The binder covers a mostly helical surface on a nucleotide pyrophosphohydrolase from Cyanophyceae. One helical stretch runs through the site, with acidic side chains at one end and hydrophobic ones toward the other, and a second helix and some strand residues lie beside it. The binder is a nanobody (VHH), examined here as a ranked series of variants. All structures and binding outcomes are computational predictions, and none comes from an assay.

Target sequence: MTAIGIKPSTFLPQGLRLERTHNLTLFKFTDELGERMQTLLDKKKDDQLTPDETLELEAIGELDDIFSYINAVMMAALPATTLEQTTNAQQT

Starting nanobody: QLQLVESGGGLVQAGGSLRLSCTASGSTRNMGWFRQGPGKEREFVAVISPDGGRKYYVDSVKGRFTISRDNAKNTLYLQMNSLKSEDTAVYYCAATVGAPGSWDYWGKGTRVTVSS

Predicted structure:
């Protein structure tokens, strides 16, 4: 049985970056956490993860899924854009 | 660039079932379904993790819709059971490429009409 206890929340203090544009806030990884995740994914492909690294990757991956879900909710709340009839006439 | 093409929409009676598909032209990370009903804002329907192991649904479809993916075919699915008139909408496939992604890639949508 491998060790248990690495939660996705462990990575929030150093891994969360908020990206704000207009009325939209998106949850992103810092560059450092994103690079760490890629390193672990590469190690997994080579079957070189340690037990601790396996738990780390699982937690980061869950955080990625959570951020993507939150961002989906945020993006779905955007109002539809409607262009005026005169600006769309004969425009390319 | 990454293209997403939906299919499987149509007219179906309330209580019926329909399966939507979305084929991606390349690798994706998270994928999801969104929908926009007549005169309504677009809403999230379901999202699925890159390996298919984590799935999230809006409450109104929980227990009725199932999201899945076949990564060998670059294809996302939405199985819709027990359809209701409020499910009438254009359904859009969307994907992220980076982690954690912006939902930057969208299909043109497929129409689902649920008749009473």
């Amino acid at each position: 049985m491998t060790a248990i206890g690495i939660k996705p929340s462990t990575f929030l203090p150093q891994g969360l970056r908020l990206e704000r544009t207009h009325n939209l806030t998106l949850f992103k990884f810092t560059d450092e956490l994103g690079e760490r995740m890629q390193t672990l994914l590469d190690k997994k492909k080579d079957d070189q993860l340690t037990p601790d690294e396996t738990l780390e990757l699982e937690a980061i991956g869950e955080l990625d899924d959570i951020f993507s879900y939150i961002n989906a909710v945020m993006m779905a709340a955007l109002p539809a854009t409607t262009l005026e009839q005169t600006t769309n006439a004969q425009q390319t | 660039q990454l293209q997403l093409v939906e299919s499987g929409g149509g007219l179906v009676q309330a209580g019926g079932s329909l399966r939507l598909s979305c084929t991606a032209s390349g690798s994706t990370r998270n994928m999801g379904w969104f929908r926009q009903g007549p005169g309504k804002e677009r809403e999230f329907v379901a999202v699925i993790s890159p390996d298919g192991g984590r799935k999230y649904y809006v409450d109104s479809v929980k227990g009725r819709f199932t999201i899945s993916r076949d990564n060998a075919k670059n294809t996302l699915y939405l199985q819709m059971n027990s359809l209701k008139s409020e499910d009438t909408a254009v359904y859009y496939c969307a994907a992220t490429v980076g982690a954690p992604g912006s939902w930057d890639y969208w299909g043109k949508g497929t129409r689902v009409t649920v008749s009473s």

Residues are numbered sequentially along each chain, not by an antibody scheme. At the start, binder R29 and R54 form salt bridges at the acidic end of the site, while binder F34, F44, V47 and Y56 cover target Y69, A72, V73 and A76. Each step is compared with the parent sequence, meaning the best design up to that point.

## Step 1: N30H/A99F

The replacements N30H/A99F give a large predicted gain. Binder A99 only grazes the target, whereas F99 lies against target F29, G34, M37, Q38 and L41. Binder H30 keeps the hydrogen bond to target D65 and rests against D64 and S68. Covering a largely hydrophobic patch with an aromatic ring is a plausible cause, although the two effects are not separated. Both replacements are carried forward.

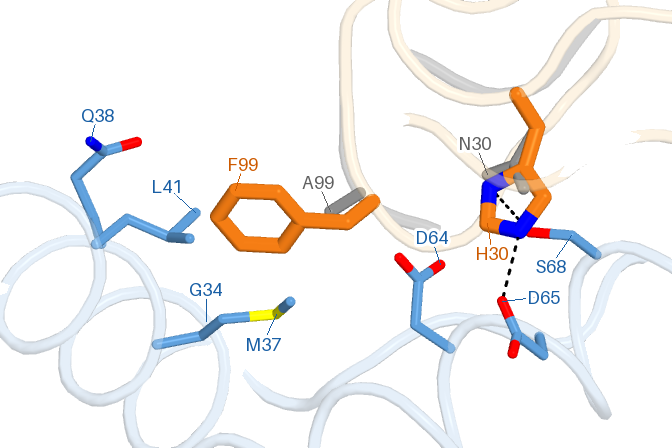
N30H/A99F beside target M37, Q38, L41 and D65, with old side chains in gray, new ones in orange and target residues in blue. Dashes in these pictures mark polar contacts in a single prediction; the text counts only contacts that most of the models share.

## Step 2: P100A

A predicted gain follows from P100A. Alanine retains proline's packing against target K28, F29 and F67 and adds backbone hydrogen bonds to K28, D64 and N71, although binder G101 loses one to target S68. Proline has no amide hydrogen and restricts the backbone, so removing it probably lets the loop meet these polar partners. A100 joins the parent sequence.

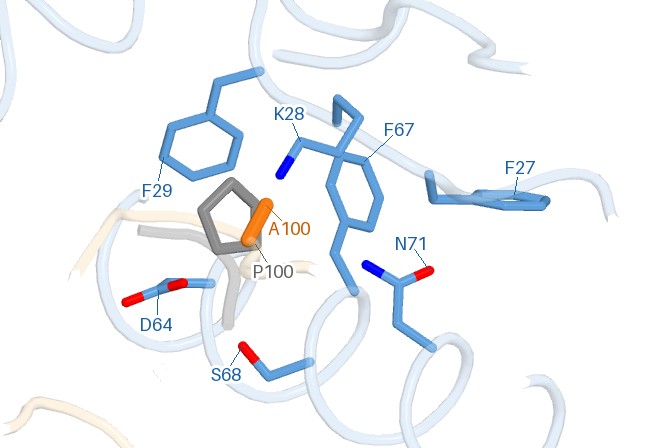
P100A with target K28, F29, D64, F67 and N71.

## Step 3: F99L/D104S

F99L/D104S produces a large predicted loss. Leucine still reaches target F29, G34 and M37 but misses Q38 and L41, and serine gives up the hydrogen bond from binder D104 to target Q90. Either change could contribute, and neither is kept.

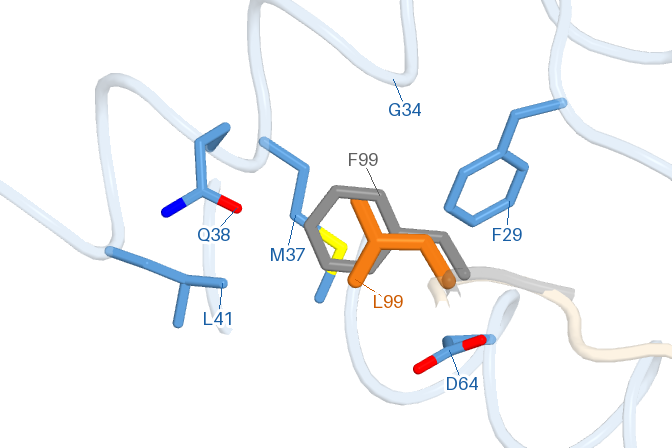
F99L with target F29, G34, M37, Q38 and L41.

## Step 4: S49H/D104N

With S49H/D104N, the result is a predicted loss. Binder position 49 hardly meets target D65 as either residue. Asparagine at 104, similar to aspartate in shape but uncharged, loses the hydrogen bond to target Q90. This is the clearer change in contacts, though the histidine may also carry a cost.

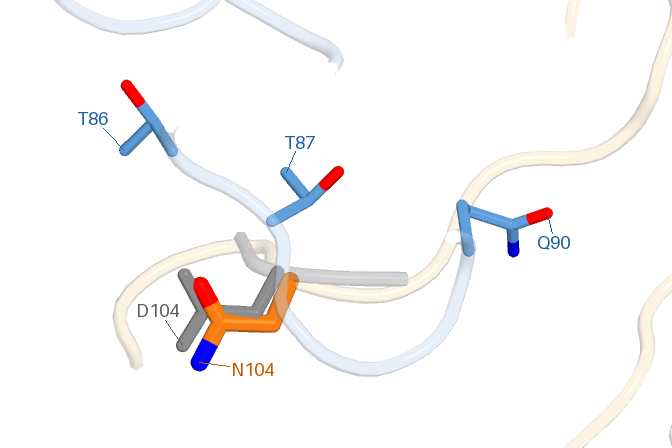
D104N near target T86, T87 and Q90.

## Step 5: A100P/S102G

The pair A100P/S102G leads to a predicted loss. Restoring proline removes the three backbone hydrogen bonds of binder A100, consistent with step 2, and glycine removes the bond from binder S102 to target K28. New packing of binder R42 and W106 against target L83 and M75, respectively, does not appear to compensate.

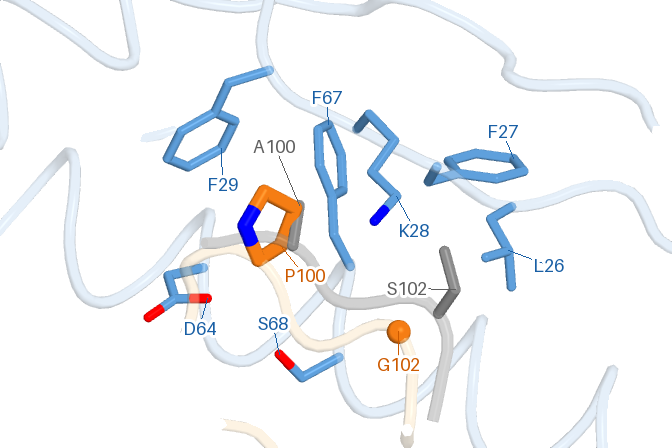
A100P/S102G with target L26, K28, F29, D64 and F67.

## Step 6: G101R

G101R alone causes a large predicted loss. Glycine's backbone hydrogen bond to target N71 gives way to a marginal contact, and neighbouring binder A100 loses its bonds to target K28 and N71. The loop probably depends on glycine's small size or conformational freedom to lie close to the surface.

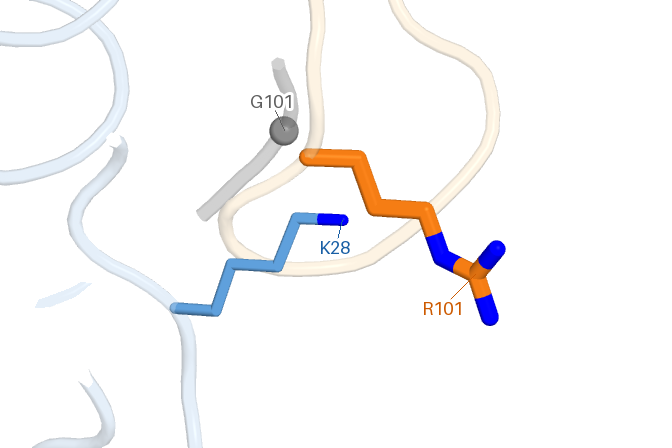
G101R beside target K28.

## Step 7: R54T/W103Y

Predicted binding is essentially unchanged by R54T/W103Y. Threonine exchanges a salt bridge with target D65 for a hydrogen bond. Tyrosine stays against target N71 and A72 but lacks tryptophan's contacts with S68 and M75. Hydrogen bonds also disappear between binder Y56 and target D65, and between binder A100 and target K28 and N71. The contacts do not explain why so much is tolerated. The parent sequence stands.

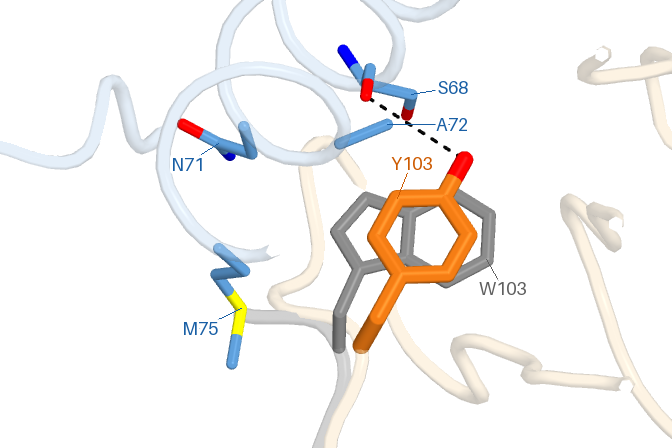
W103Y with target S68, N71, A72 and M75.

## Step 8: G101V/D104H

A large predicted loss accompanies G101V/D104H. Valine, like arginine before it, comes with the loss of the backbone bonds from binder positions 100 and 101 to target K28 and N71. Histidine touches target Q90 without hydrogen bonding to it. The resemblance to step 6 suggests that even a modest side chain at 101 disturbs the loop.

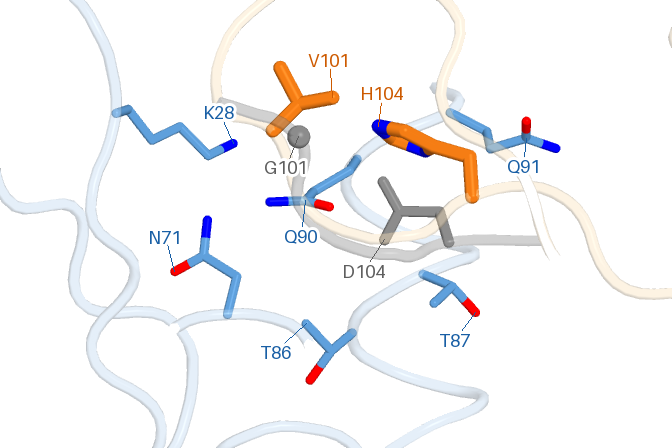
G101V/D104H with target K28, N71 and Q90.

## Step 9: R54S/S102G

R54S/S102G registers a predicted loss. Serine at 54 offers target D65 a hydrogen bond in place of a salt bridge, and binder Y56 loses its own bond to that residue. Target K28 loses its bonds to binder positions 100 and 102. Both variants containing S102G fall behind, which suggests a role for the serine hydroxyl without isolating it.

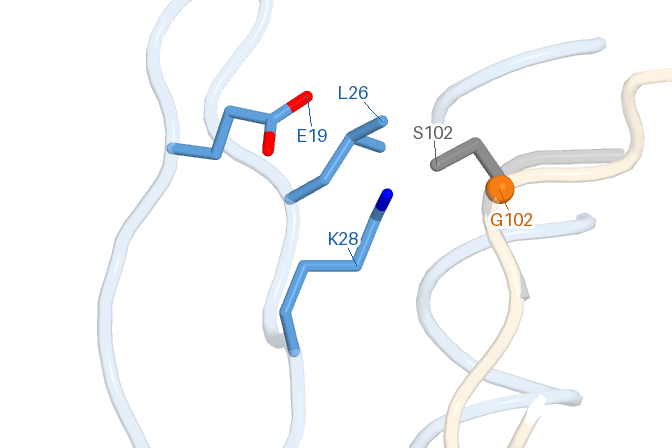
S102G near target E19, L26 and K28.

## Step 10: R29L/H30F

For R29L/H30F, the predicted loss is large. Leucine abandons the salt bridge from binder R29 to target D64 and finds no stable partner. Phenylalanine rests on target D65 and S68 but cannot form the hydrogen bonds that H30 makes to both in the parent sequence. Nonpolar side chains seem poorly matched to this acidic region.

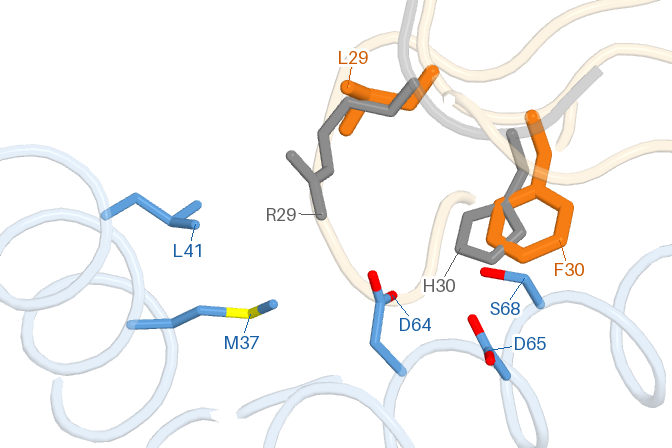
R29L/H30F with target D64, D65 and S68.

## Step 11: F99T/A100Q

F99T/A100Q brings a large predicted loss. Threonine only brushes target F29, and glutamine only skims target F27 and K28. The aromatic packing and alanine's backbone hydrogen bonds vanish together, so the loop appears to lose two adjacent anchors.

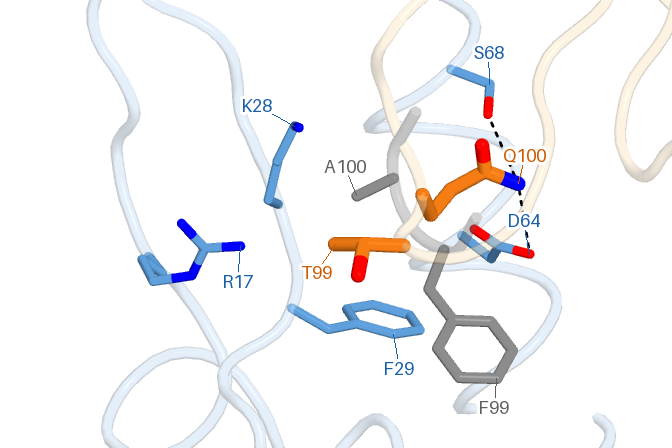
F99T/A100Q near target K28, F29 and D64, with the old binder laid onto the new pose.

## Step 12: F99Q/S102F

The outcome of F99Q/S102F is a large predicted loss. Glutamine hydrogen bonds to target Q38 but leaves G34 and L41 uncovered. Phenylalanine at 102 lies against target E19, L26 and K28 without serine's hydrogen bond, and binder A100 loses its bonds to target K28 and N71. The new ring may displace the loop.

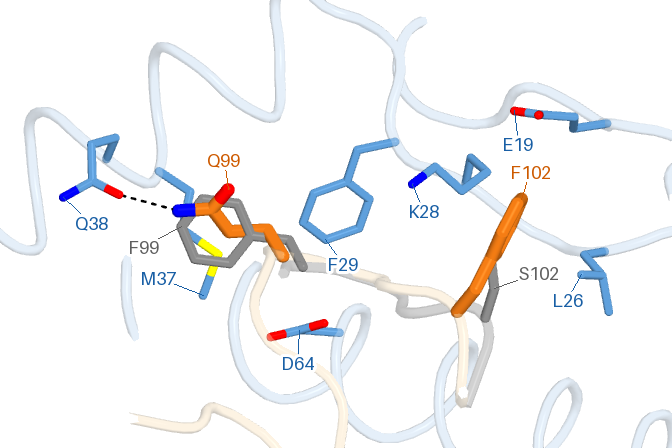
F99Q/S102F with target E19, L26, K28, M37 and Q38.

## Step 13: A100D/G101W

Combining the replacements A100D/G101W yields a large predicted loss. Aspartate forms a salt bridge with target K28, while tryptophan spreads over target residues including F27, F29 and F67, bonds to D64 and keeps the backbone bond to N71. These contacts look favorable, but the backbone bonds of binder A100 are gone. The fit of the main chain may matter more here than added side-chain contact.

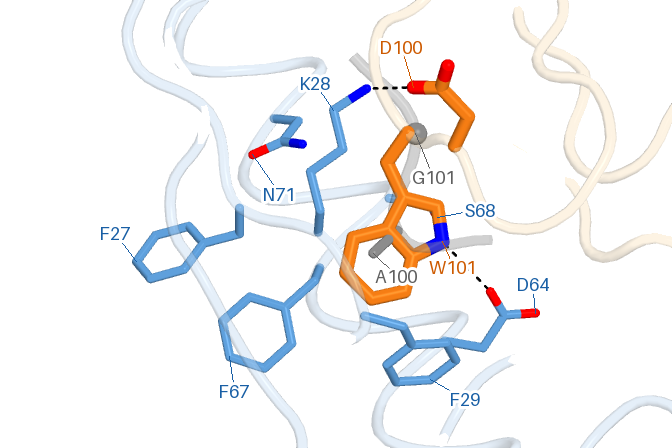
A100D/G101W with target F27, K28, D64, F67 and N71.

## Step 14: F99P/A100P

F99P/A100P incurs a large predicted loss. Proline at 99 reaches only target F29 and M37, and proline at 100 again packs without making backbone hydrogen bonds. Consecutive prolines probably also constrain the loop's shape.

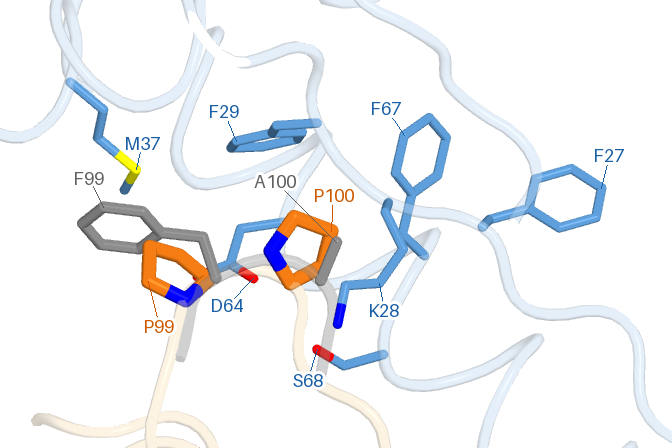
F99P/A100P with target K28, F29, M37, D64 and F67.

## Step 15: D104Y

On its own, D104Y gives a predicted loss. Tyrosine contacts target M75, T86, T87 and Q90 and makes a backbone hydrogen bond to Q91, but aspartate's bond to Q90 is absent. Every replacement tried at binder 104 loses that bond, suggesting that it, or the negative charge, is worth more than broader packing.

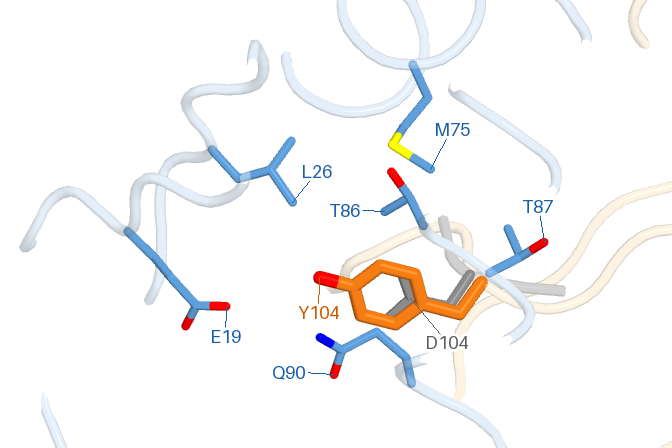
D104Y with target M75, T86, T87 and Q90.

## Step 16: R54T/Y105N

R54T/Y105N results in a predicted gain. As in step 7, threonine hydrogen bonds to target D65 in place of the salt bridge, and binder Y56 loses its bond to that residue. Binder position 105 has no lasting contact with the target before or after. The contacts do not account for the gain, and neither replacement can be credited alone. Both enter the parent sequence.

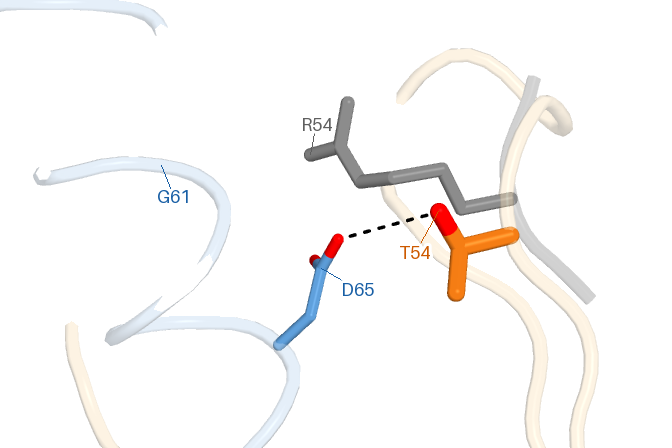
R54T beside target G61 and D65.

## Step 17: Y56V/S102V

Against the updated parent sequence, Y56V/S102V shows a large predicted loss. Valine at 56 still meets target Y69 but no longer reaches D65. Valine at 102 touches target L26 and K28 but has no hydroxyl for a hydrogen bond, and binder A100 loses its bonds to target K28 and N71. A new backbone bond from binder G101 to target S68 seems insufficient to offset these changes.

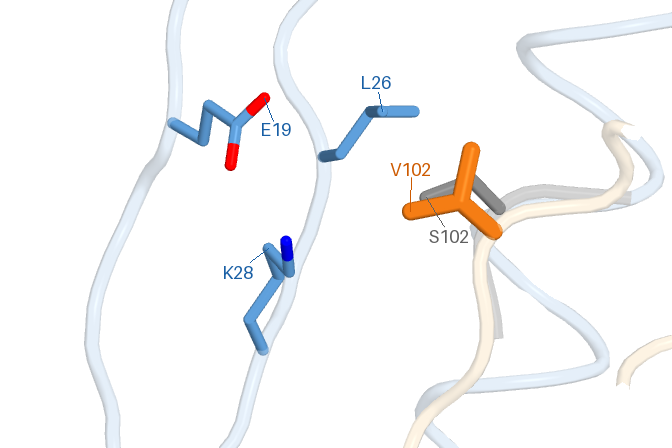
S102V with target E19, L26 and K28.

## What the predictions favor

The best design carries N30H/R54T/A99F/P100A/Y105N. It shows a large predicted gain over the start, and its interface is modelled with confidence.

Final nanobody: QLQLVESGGGLVQAGGSLRLSCTASGSTRHMGWFRQGPGKEREFVAVISPDGGTKYYVDSVKGRFTISRDNAKNTLYLQMNSLKSEDTAVYYCAATVGFAGSWDNWGKGTRVTVSS

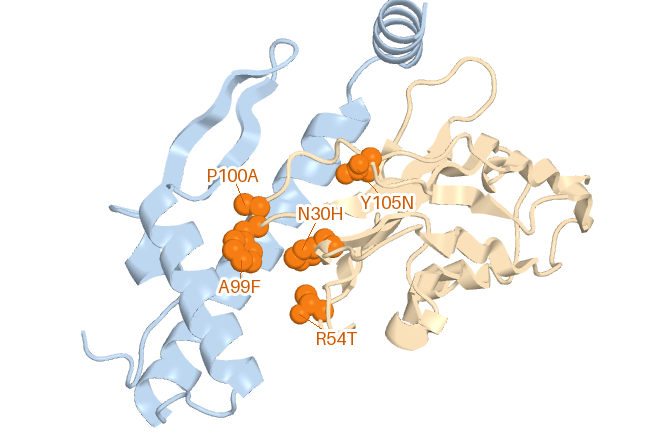
The whole final complex, with the target in pale blue, the binder in pale orange and side chains that differ from the start as orange spheres.

The predictions favor a closely fitted loop at binder positions 99 to 102. Phenylalanine at 99 covers the patch around target F29, M37 and L41 more fully than any alternative tried. Alanine at 100 and glycine at 101 allow backbone hydrogen bonds to target K28, D64 and N71, and serine at 102 adds another to K28. Further along, aspartate at 104 engages target Q90. The evidence is most direct at binder 100, 101 and 104, where single replacements are compared.

Around target D64, D65 and S68, the preferred binder residues are polar: arginine at 29, histidine at 30 and threonine at 54, where a salt bridge appears dispensable. Binder F34, F44, V47, Y56 and W103 cover the more hydrophobic part of the helix, although the first three are never varied and tyrosine at 103 is tolerated alongside R54T.

The predictions argue against smaller or polar residues at binder 99, proline at 100, added bulk at 100 to 102, nonpolar residues at 29 and 30 together, and removal of the hydrogen-bonding groups at 102 and 104. On this surface they favor one well-placed aromatic ring followed by small residues that let the backbone reach the target.